Mutations in a nanobody designed against a DUF4926 domain-containing protein

The target is a bacterial DUF4926 domain-containing protein, possibly a single domain of it: MEKTKKIEEIEEFDKVLLKTGEIAYVVEIYGGGEAFEADIDKPNGKIETDMIWPKDIDKVFKKSKIN

The starting nanobody, numbered sequentially rather than by an antibody scheme, is: EVQLVESGGGVVQPGGSLRLSCAASGFTIENSFLYWYRQAAGIERELIASISSRDNTWYVDSVKGRFTISRDNSENTMYLQMNSLRAEDTGLYYCARYRDTEVKRGLGSRAGYLYWGQGTLVTVSS

Predicted structure:
């Protein structure tokens, strides 16, 4: 089970679950957490990079291991 | 070869307006994530605006409501419309893009992986 953390604790390269059910990875943090640039994994294997906001995020996962 | 060329800078009085252009070659700006930075003398470059691949935008507080980022896919050019200019807006303005957007997920720092233009100088003075 992946541990989670608060939205206020988001860091670059954190994995998040969006309220749409999509997985995304934070690649930039704007205004100290006002908005984020994220790489969103899509069902067809594509990655869409877009801006997301705290309200779009369901869960933020803690980093569990060094990759 | 990817290149970004800024233009449109100049000398303007406080309260004036300028429109900066960022002409891209070697890639298509359609669906690209793009940035504007500025640098005042003696200060590190500051990210001031960004536009996502879907035209969502973000602005730093000091320019919100005065600056507007946009793109024109037919001209392969990004713009920064700057209104209500102030003396503190004086600086060298750069547009930027990641060298490889697919690998930025694993990067710890963006600075070494951006394509930068040469910059265009904006001077706001009486």
């Amino acid at each position: 089970m992946e541990k989670t953390k608060k939205i206020e604790e988001i860091e670059e390269f954190d994995k998040v679950l969006l309220k749409t059910g999509e997985i995304a990875y934070v690649v930039e943090i704007y205004g100290g957490g006002e908005a984020f640039e994220a790489d969103i994994d899509k069902p067809n294997g594509k990655i869409e990079t877009d801006m997301i906001w705290p309200k779009d995020i369901d869960k933020v996962f803690k980093k569990s291991k060094i990759n | 070869e990817v290149q970004l060329v800024e233009s449109g800078g100049g000398v303007v009085q406080p309260g004036g307006s300028l429109r900066l252009s960022c002409a891209a070659s070697g890639f298509t700006i359609e669906n690209s994530f793009l940035y504007w930075y500025r640098q005042a003398a003696g200060i590190e470059r500051e990210l001031i605006a960004s536009i996502s691949s879907r035209d969502n935008t973000w602005y730093v507080d000091s320019v919100k409501g005065r600056f507007t980022i946009s793109r024109d896919n037919s001209e392969n050019t990004m713009y920064l419309q700057m209104n209500s200019l102030r003396a503190e807006d004086t600086g060298l303005y750069y547009c930027a893009r990641y060298r490889d957007t697919e690998v930025k997920r694993g990067l710890g720092s963006r600075a070494g992986y951006l394509y930068w233009g040469q910059g265009t100088l904006v001077t706001v003075s009486s």

Every statement about binding rests on a computed assessment of a computed structure, and nothing has been measured.

The first variant changes binder Arg105 to Glu and Leu107 to Asp, both in CDR3, and predicted affinity falls. Arg105 originally lies against target Tyr25 and forms salt bridges with Asp39 and Asp41, while Leu107 grazes target Phe13. The variant cannot be placed reliably, but repulsion between the new acids and an acidic surface is a likely cause. The starting design remains the running best.

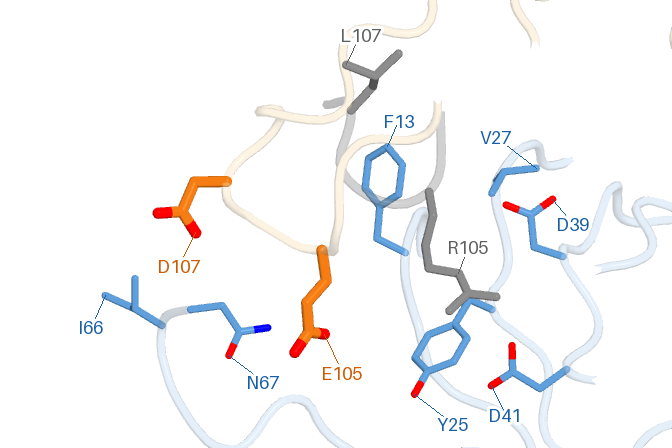
Arg105 to Glu and Leu107 to Asp on the earlier pose, with old side chains gray, new ones orange, and target residues including Phe13, Asp39 and Asp41 blue. Only one of the repeated predictions is pictured each time, with dashes for its possible hydrogen bonds; the text follows the consensus of the predictions, so the two can differ.

Mutating Ser53 to Tyr and Thr57 to Lys in CDR2 is predicted to be harmless, though without benefit. Ser53 hydrogen-bonds to the backbone of target Thr49, whereas the tyrosine only brushes that strand. Position 57 stays peripheral, and binder Ser50 stops packing against target Tyr30. The contacts do not explain why these losses are tolerated. Neither mutation is kept.

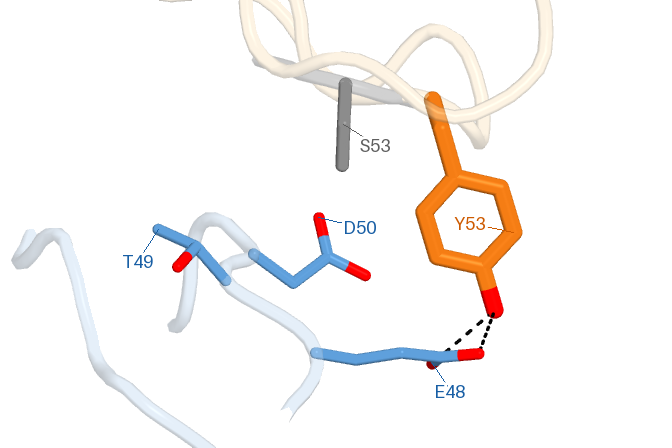
Ser53 to Tyr beside target Glu48, Thr49 and Asp50.

With Ser50 to Arg in CDR2 and Gly108 to Leu in CDR3, predicted affinity falls. Binder Ser50 sits against target Tyr30 and hydrogen-bonds to it, and Gly108 skims target Phe13. No dependable pose emerges, so crowding by either larger side chain is only an inference. Both are discarded.

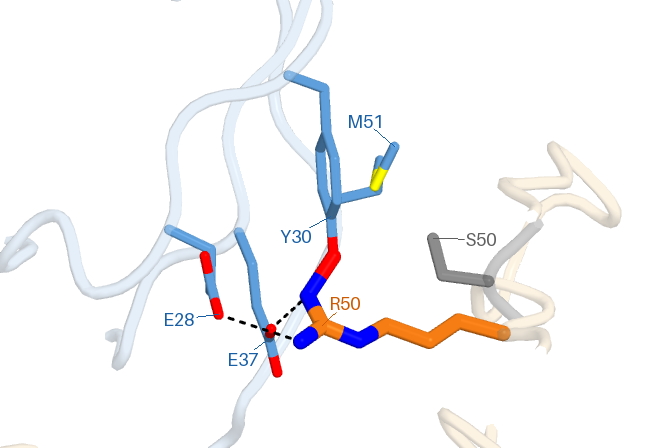
Ser50 to Arg among target Glu28, Tyr30, Glu37 and Met51.

Changing Arg54 to Ser and Asn56 to Arg in CDR2 raises predicted affinity. Position 54 trades salt bridges with target Glu48 and Asp50 for a hydrogen bond to Asp50. At position 56, a hydrogen bond to that aspartate becomes a salt bridge, and the arginine bonds to the backbone of target Met51 while retaining the packing on Met51 and Trp53. The positive charge may be better placed here, although the mutations are not separated. This variant becomes the running best.

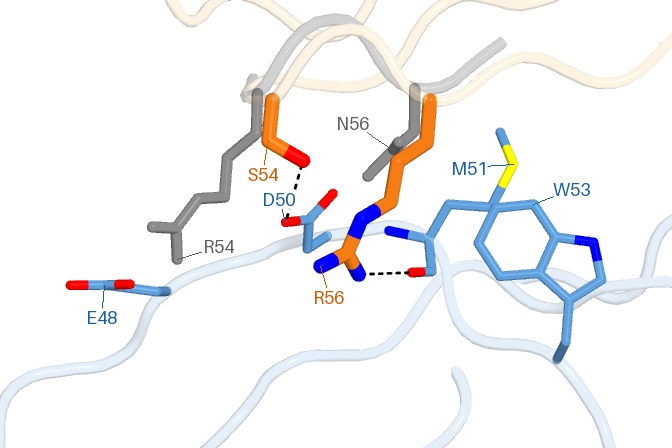
Arg54 to Ser and Asn56 to Arg with target Glu48, Asp50, Met51 and Trp53.

Ser52 to Arg in CDR2, paired with Gly106 to Gln in CDR3, is predicted to be very harmful. Ser52 hydrogen-bonds to target Asp50 and rests on Met51, while Gly106 hardly reaches target Phe13. The variant has no trustworthy pose and is dropped. Arginine may be too large for position 52, despite the nearby acid.

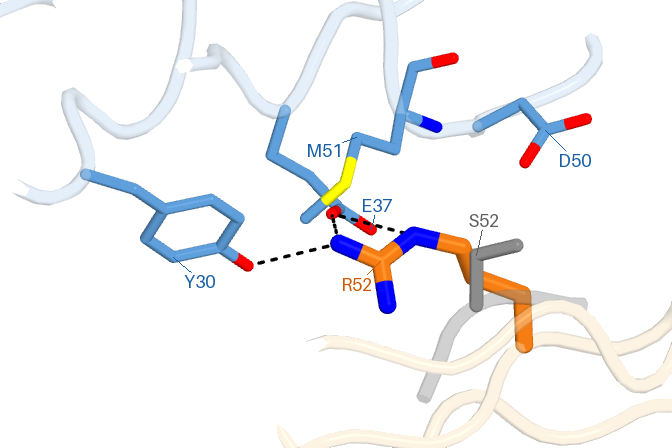
Ser52 to Arg near target Tyr30, Glu37, Asp50 and Met51.

The next variant combines Tyr35 to His in CDR1 with Arg105 to Lys, and predicted affinity falls. Lysine preserves the arginine's contacts with target Tyr25 and Asp41, but the shorter histidine loses the tyrosine's hydrogen bond to target Glu37. That loss is the likelier cause, and it comes despite contacts gained elsewhere with target Tyr30 and Glu28. The running best stands.

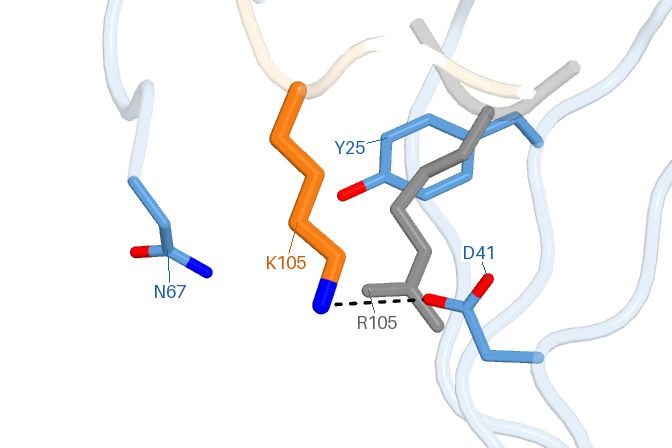
Arg105 to Lys near target Tyr25 and Asp41, with the old binder laid onto the new pose.

Changing Ile29 to Phe in CDR1 and Arg56 back to Asn leaves predicted affinity about level. Neither residue at position 29 engages the target steadily. Asn56 keeps the packing on target Met51 and Trp53 but offers Asp50 a hydrogen bond in place of a salt bridge. Backbone bonds to target Met51 and Thr49 disappear, perhaps offset by new contacts with target Glu28, Tyr30 and Ile47. The pair is not adopted.

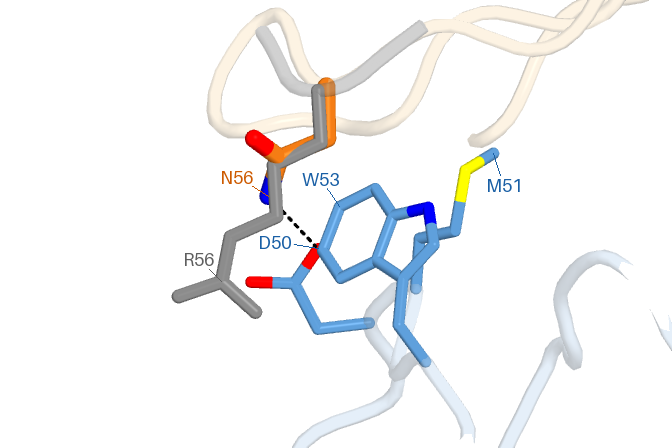
Arg56 to Asn beside target Asp50, Met51 and Trp53.

Arg56 to Leu, together with Tyr98 to Phe in CDR3, is predicted to be harmful. Leucine cannot reproduce the arginine's salt bridge to target Asp50 or its bond to the Met51 backbone, whereas Tyr98 has only glancing contact with target Glu28 and Glu37 to lose. Position 56 is thus the more probable cause, though the variant's pose is uncertain. Both mutations are set aside.

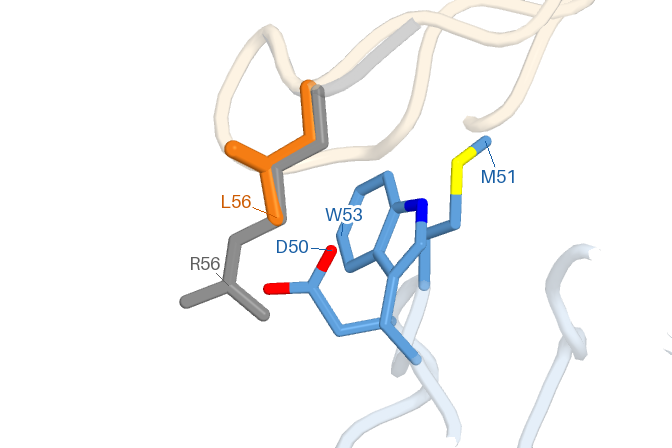
Arg56 to Leu beside target Asp50, Met51 and Trp53.

With Ser53 to Arg and Tyr98 to Arg, predicted affinity rises. Where the tyrosine scarcely reaches the target, Arg98 forms salt bridges with target Glu37 and Asp39 and both touches and hydrogen-bonds to Thr49. Arg53 gives up the serine's backbone bond and lies along target Glu48 and Thr49. Long cationic side chains plausibly suit these acidic strands, although neither can be credited alone. Both enter the running best.

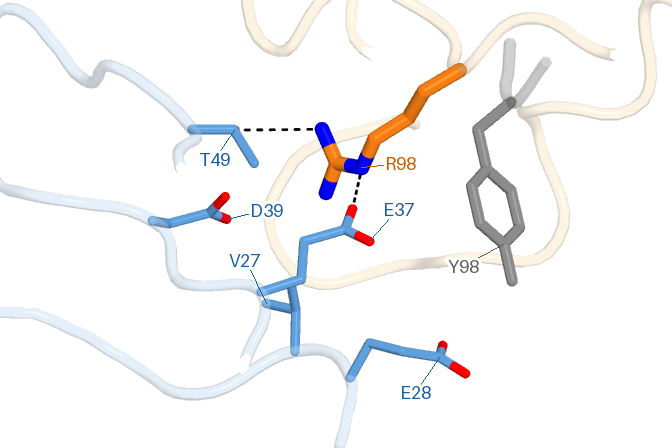
Tyr98 to Arg with target Glu28, Glu37, Asp39 and Thr49.

In this new background, Arg56 to Asn alone lowers predicted affinity. Packing against target Met51 and Trp53 survives, but the Asp50 salt bridge and the Met51 backbone bond do not. The arginine therefore contributes here, probably through these polar contacts, and is retained. The earlier neutral result, obtained alongside Phe29, suggests that its value depends on context.

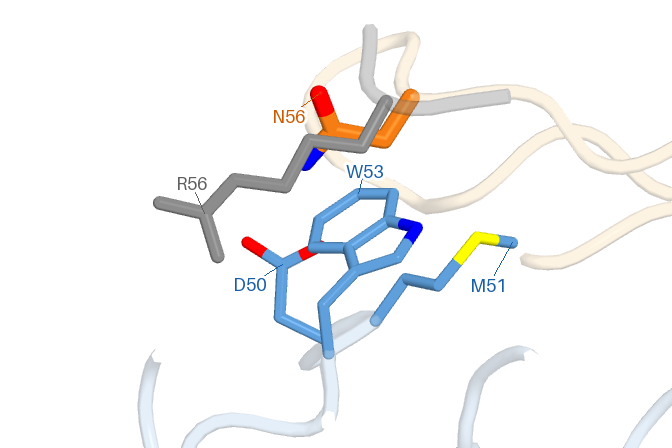
Arg56 to Asn with target Asp50, Met51 and Trp53.

The single CDR2 mutation Trp58 to Val is predicted to be harmful. Tryptophan covers target Tyr30 and Met51 and hydrogen-bonds to Glu34, while valine reaches only Met51. Neighbouring contacts also shift, with binder Ser52, Ser54 and Arg56 losing hydrogen bonds and Arg53 gaining others. The broad indole appears to fill a space that valine cannot, and Trp58 stays.

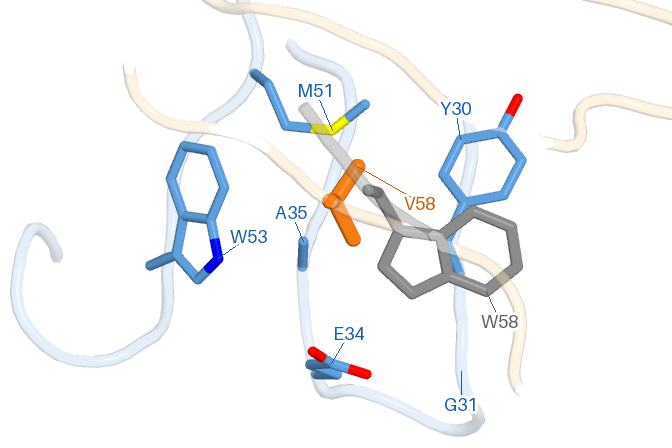
Trp58 to Val near target Tyr30, Glu34 and Met51.

Combining Ser52 to Lys with Tyr59 to Arg, both in CDR2, makes predicted affinity fall steeply. Tyr59 has no stable target contact, whereas Ser52 meets target Asp50 and Met51. The complex cannot be modelled with confidence, but the result again suggests too little room for a long side chain at position 52. Neither mutation is carried forward.

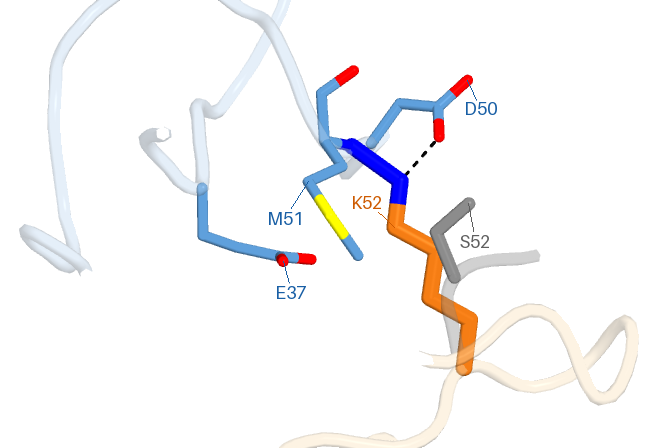
Ser52 to Lys near target Glu37, Asp50 and Met51.

Phe33 to Leu, alone in CDR1, is predicted to be helpful. Phenylalanine contacts target Glu37, Thr49, Asp50 and Met51, and leucine retains only Thr49 and Asp50. Nearby, binder Ser50 and Ser52 settle against target Met51 and Trp53 respectively, and Arg53 bonds to the target Thr49 backbone, while binder Ser52, Ser54 and Arg56 lose hydrogen bonds. The smaller hydrophobic residue may let CDR2 sit better, though the contacts give no clear explanation. Leu33 joins the running best.

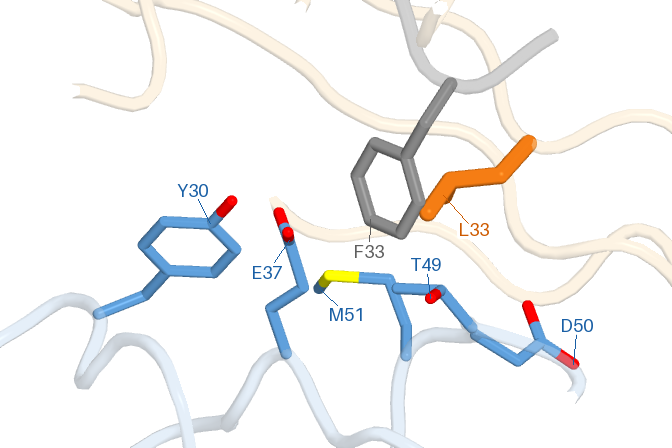
Phe33 to Leu with target Glu37, Thr49, Asp50 and Met51.

After Leu33 to Thr and Arg53 to Glu, predicted affinity falls sharply. Threonine exchanges leucine's packing for a hydrogen bond to target Glu37, which loses its bond with binder Tyr35. Arg53 lies against target Glu48 and Asp50 and makes backbone-mediated bonds with Thr49 and Asp50, but Glu53 merely rests on Thr49. Charge repulsion and lost hydrophobic contact may both contribute, and the variant is rejected.

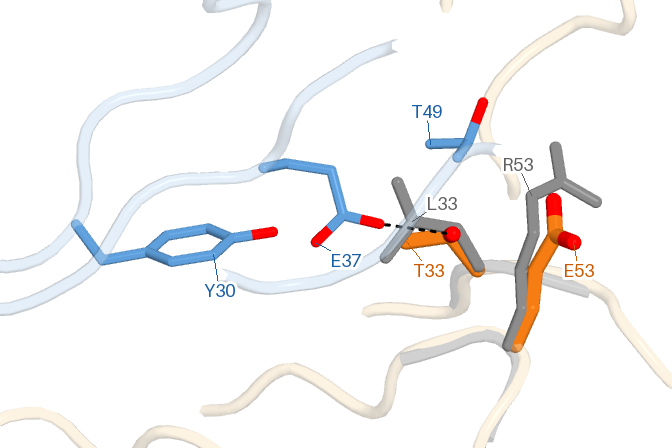
Leu33 to Thr and Arg53 to Glu near target Tyr30, Glu37 and Thr49, with the old binder laid onto the new pose.

Trp58 to Thr with Gly106 to Ile is predicted to be strongly harmful. In the running best, Trp58 spans target Tyr30, Ala35 and Met51 and bonds to Glu34, whereas threonine touches only target Trp53. Position 106 makes no persistent contact in either design, so losing the indole is the probable cause, consistent with the valine variant. The running best is unchanged.

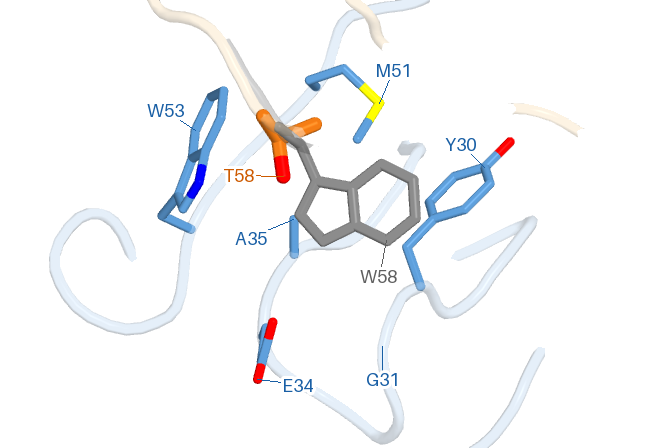
Trp58 to Thr near target Tyr30, Glu34, Ala35, Met51 and Trp53.

Mutating Ser52 to Leu and Ser54 to Ala brings a large fall in predicted affinity. Leu52 keeps the serine's contact with target Met51 but loses target Trp53, and position 54 has no steady partner before or after. Binder Ser50 leaves target Met51, and Arg53 loses its backbone-mediated bonds while gaining a salt bridge to target Glu48. Bulk at position 52 may displace the loop. This pair is not retained.

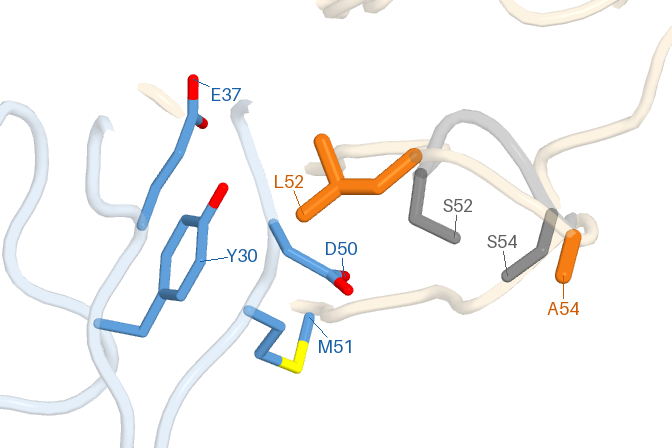
Ser52 to Leu and Ser54 to Ala near target Asp50 and Met51, with the old binder laid onto the new pose.

The best design overall carries Phe33 to Leu, Ser53 to Arg, Arg54 to Ser, Asn56 to Arg and Tyr98 to Arg. Its predicted affinity is far above that of the start, and its interface is modelled with moderate confidence. Its sequence is: EVQLVESGGGVVQPGGSLRLSCAASGFTIENSLLYWYRQAAGIERELIASISRSDRTWYVDSVKGRFTISRDNSENTMYLQMNSLRAEDTGLYYCARRRDTEVKRGLGSRAGYLYWGQGTLVTVSS

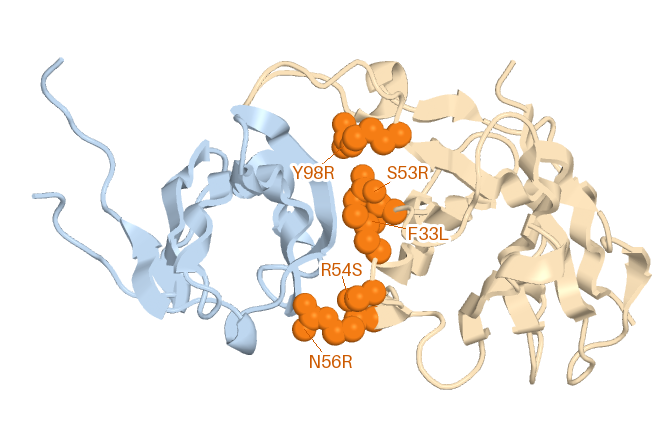
The final complex, with the target pale blue, the binder pale orange and side chains that differ from the start as orange spheres.

The predictions favor a binder that meets this acidic target with well-placed positive charges. In the final model, Arg98 pairs with target Glu37, Arg53 follows the target strand from Glu48 to Asp50, and Arg56 lies on target Trp53 and now pairs with target Asp56. Binder Arg110 bridges to target Glu12 and Glu28, and binder Lys64 to target Glu34, although no variant tests either.

Around target Tyr30, Thr49 and Met51, the predictions favor fit: a large aromatic at binder position 58, leucine at 33, small serines at 50 and 52, and a tyrosine at 35 that can reach target Glu37. They argue against shrinking Trp58 and, on the less direct evidence of paired mutations, against acids at binder positions 53, 105 and 107 and bulky side chains at 50 and especially 52, even positively charged ones.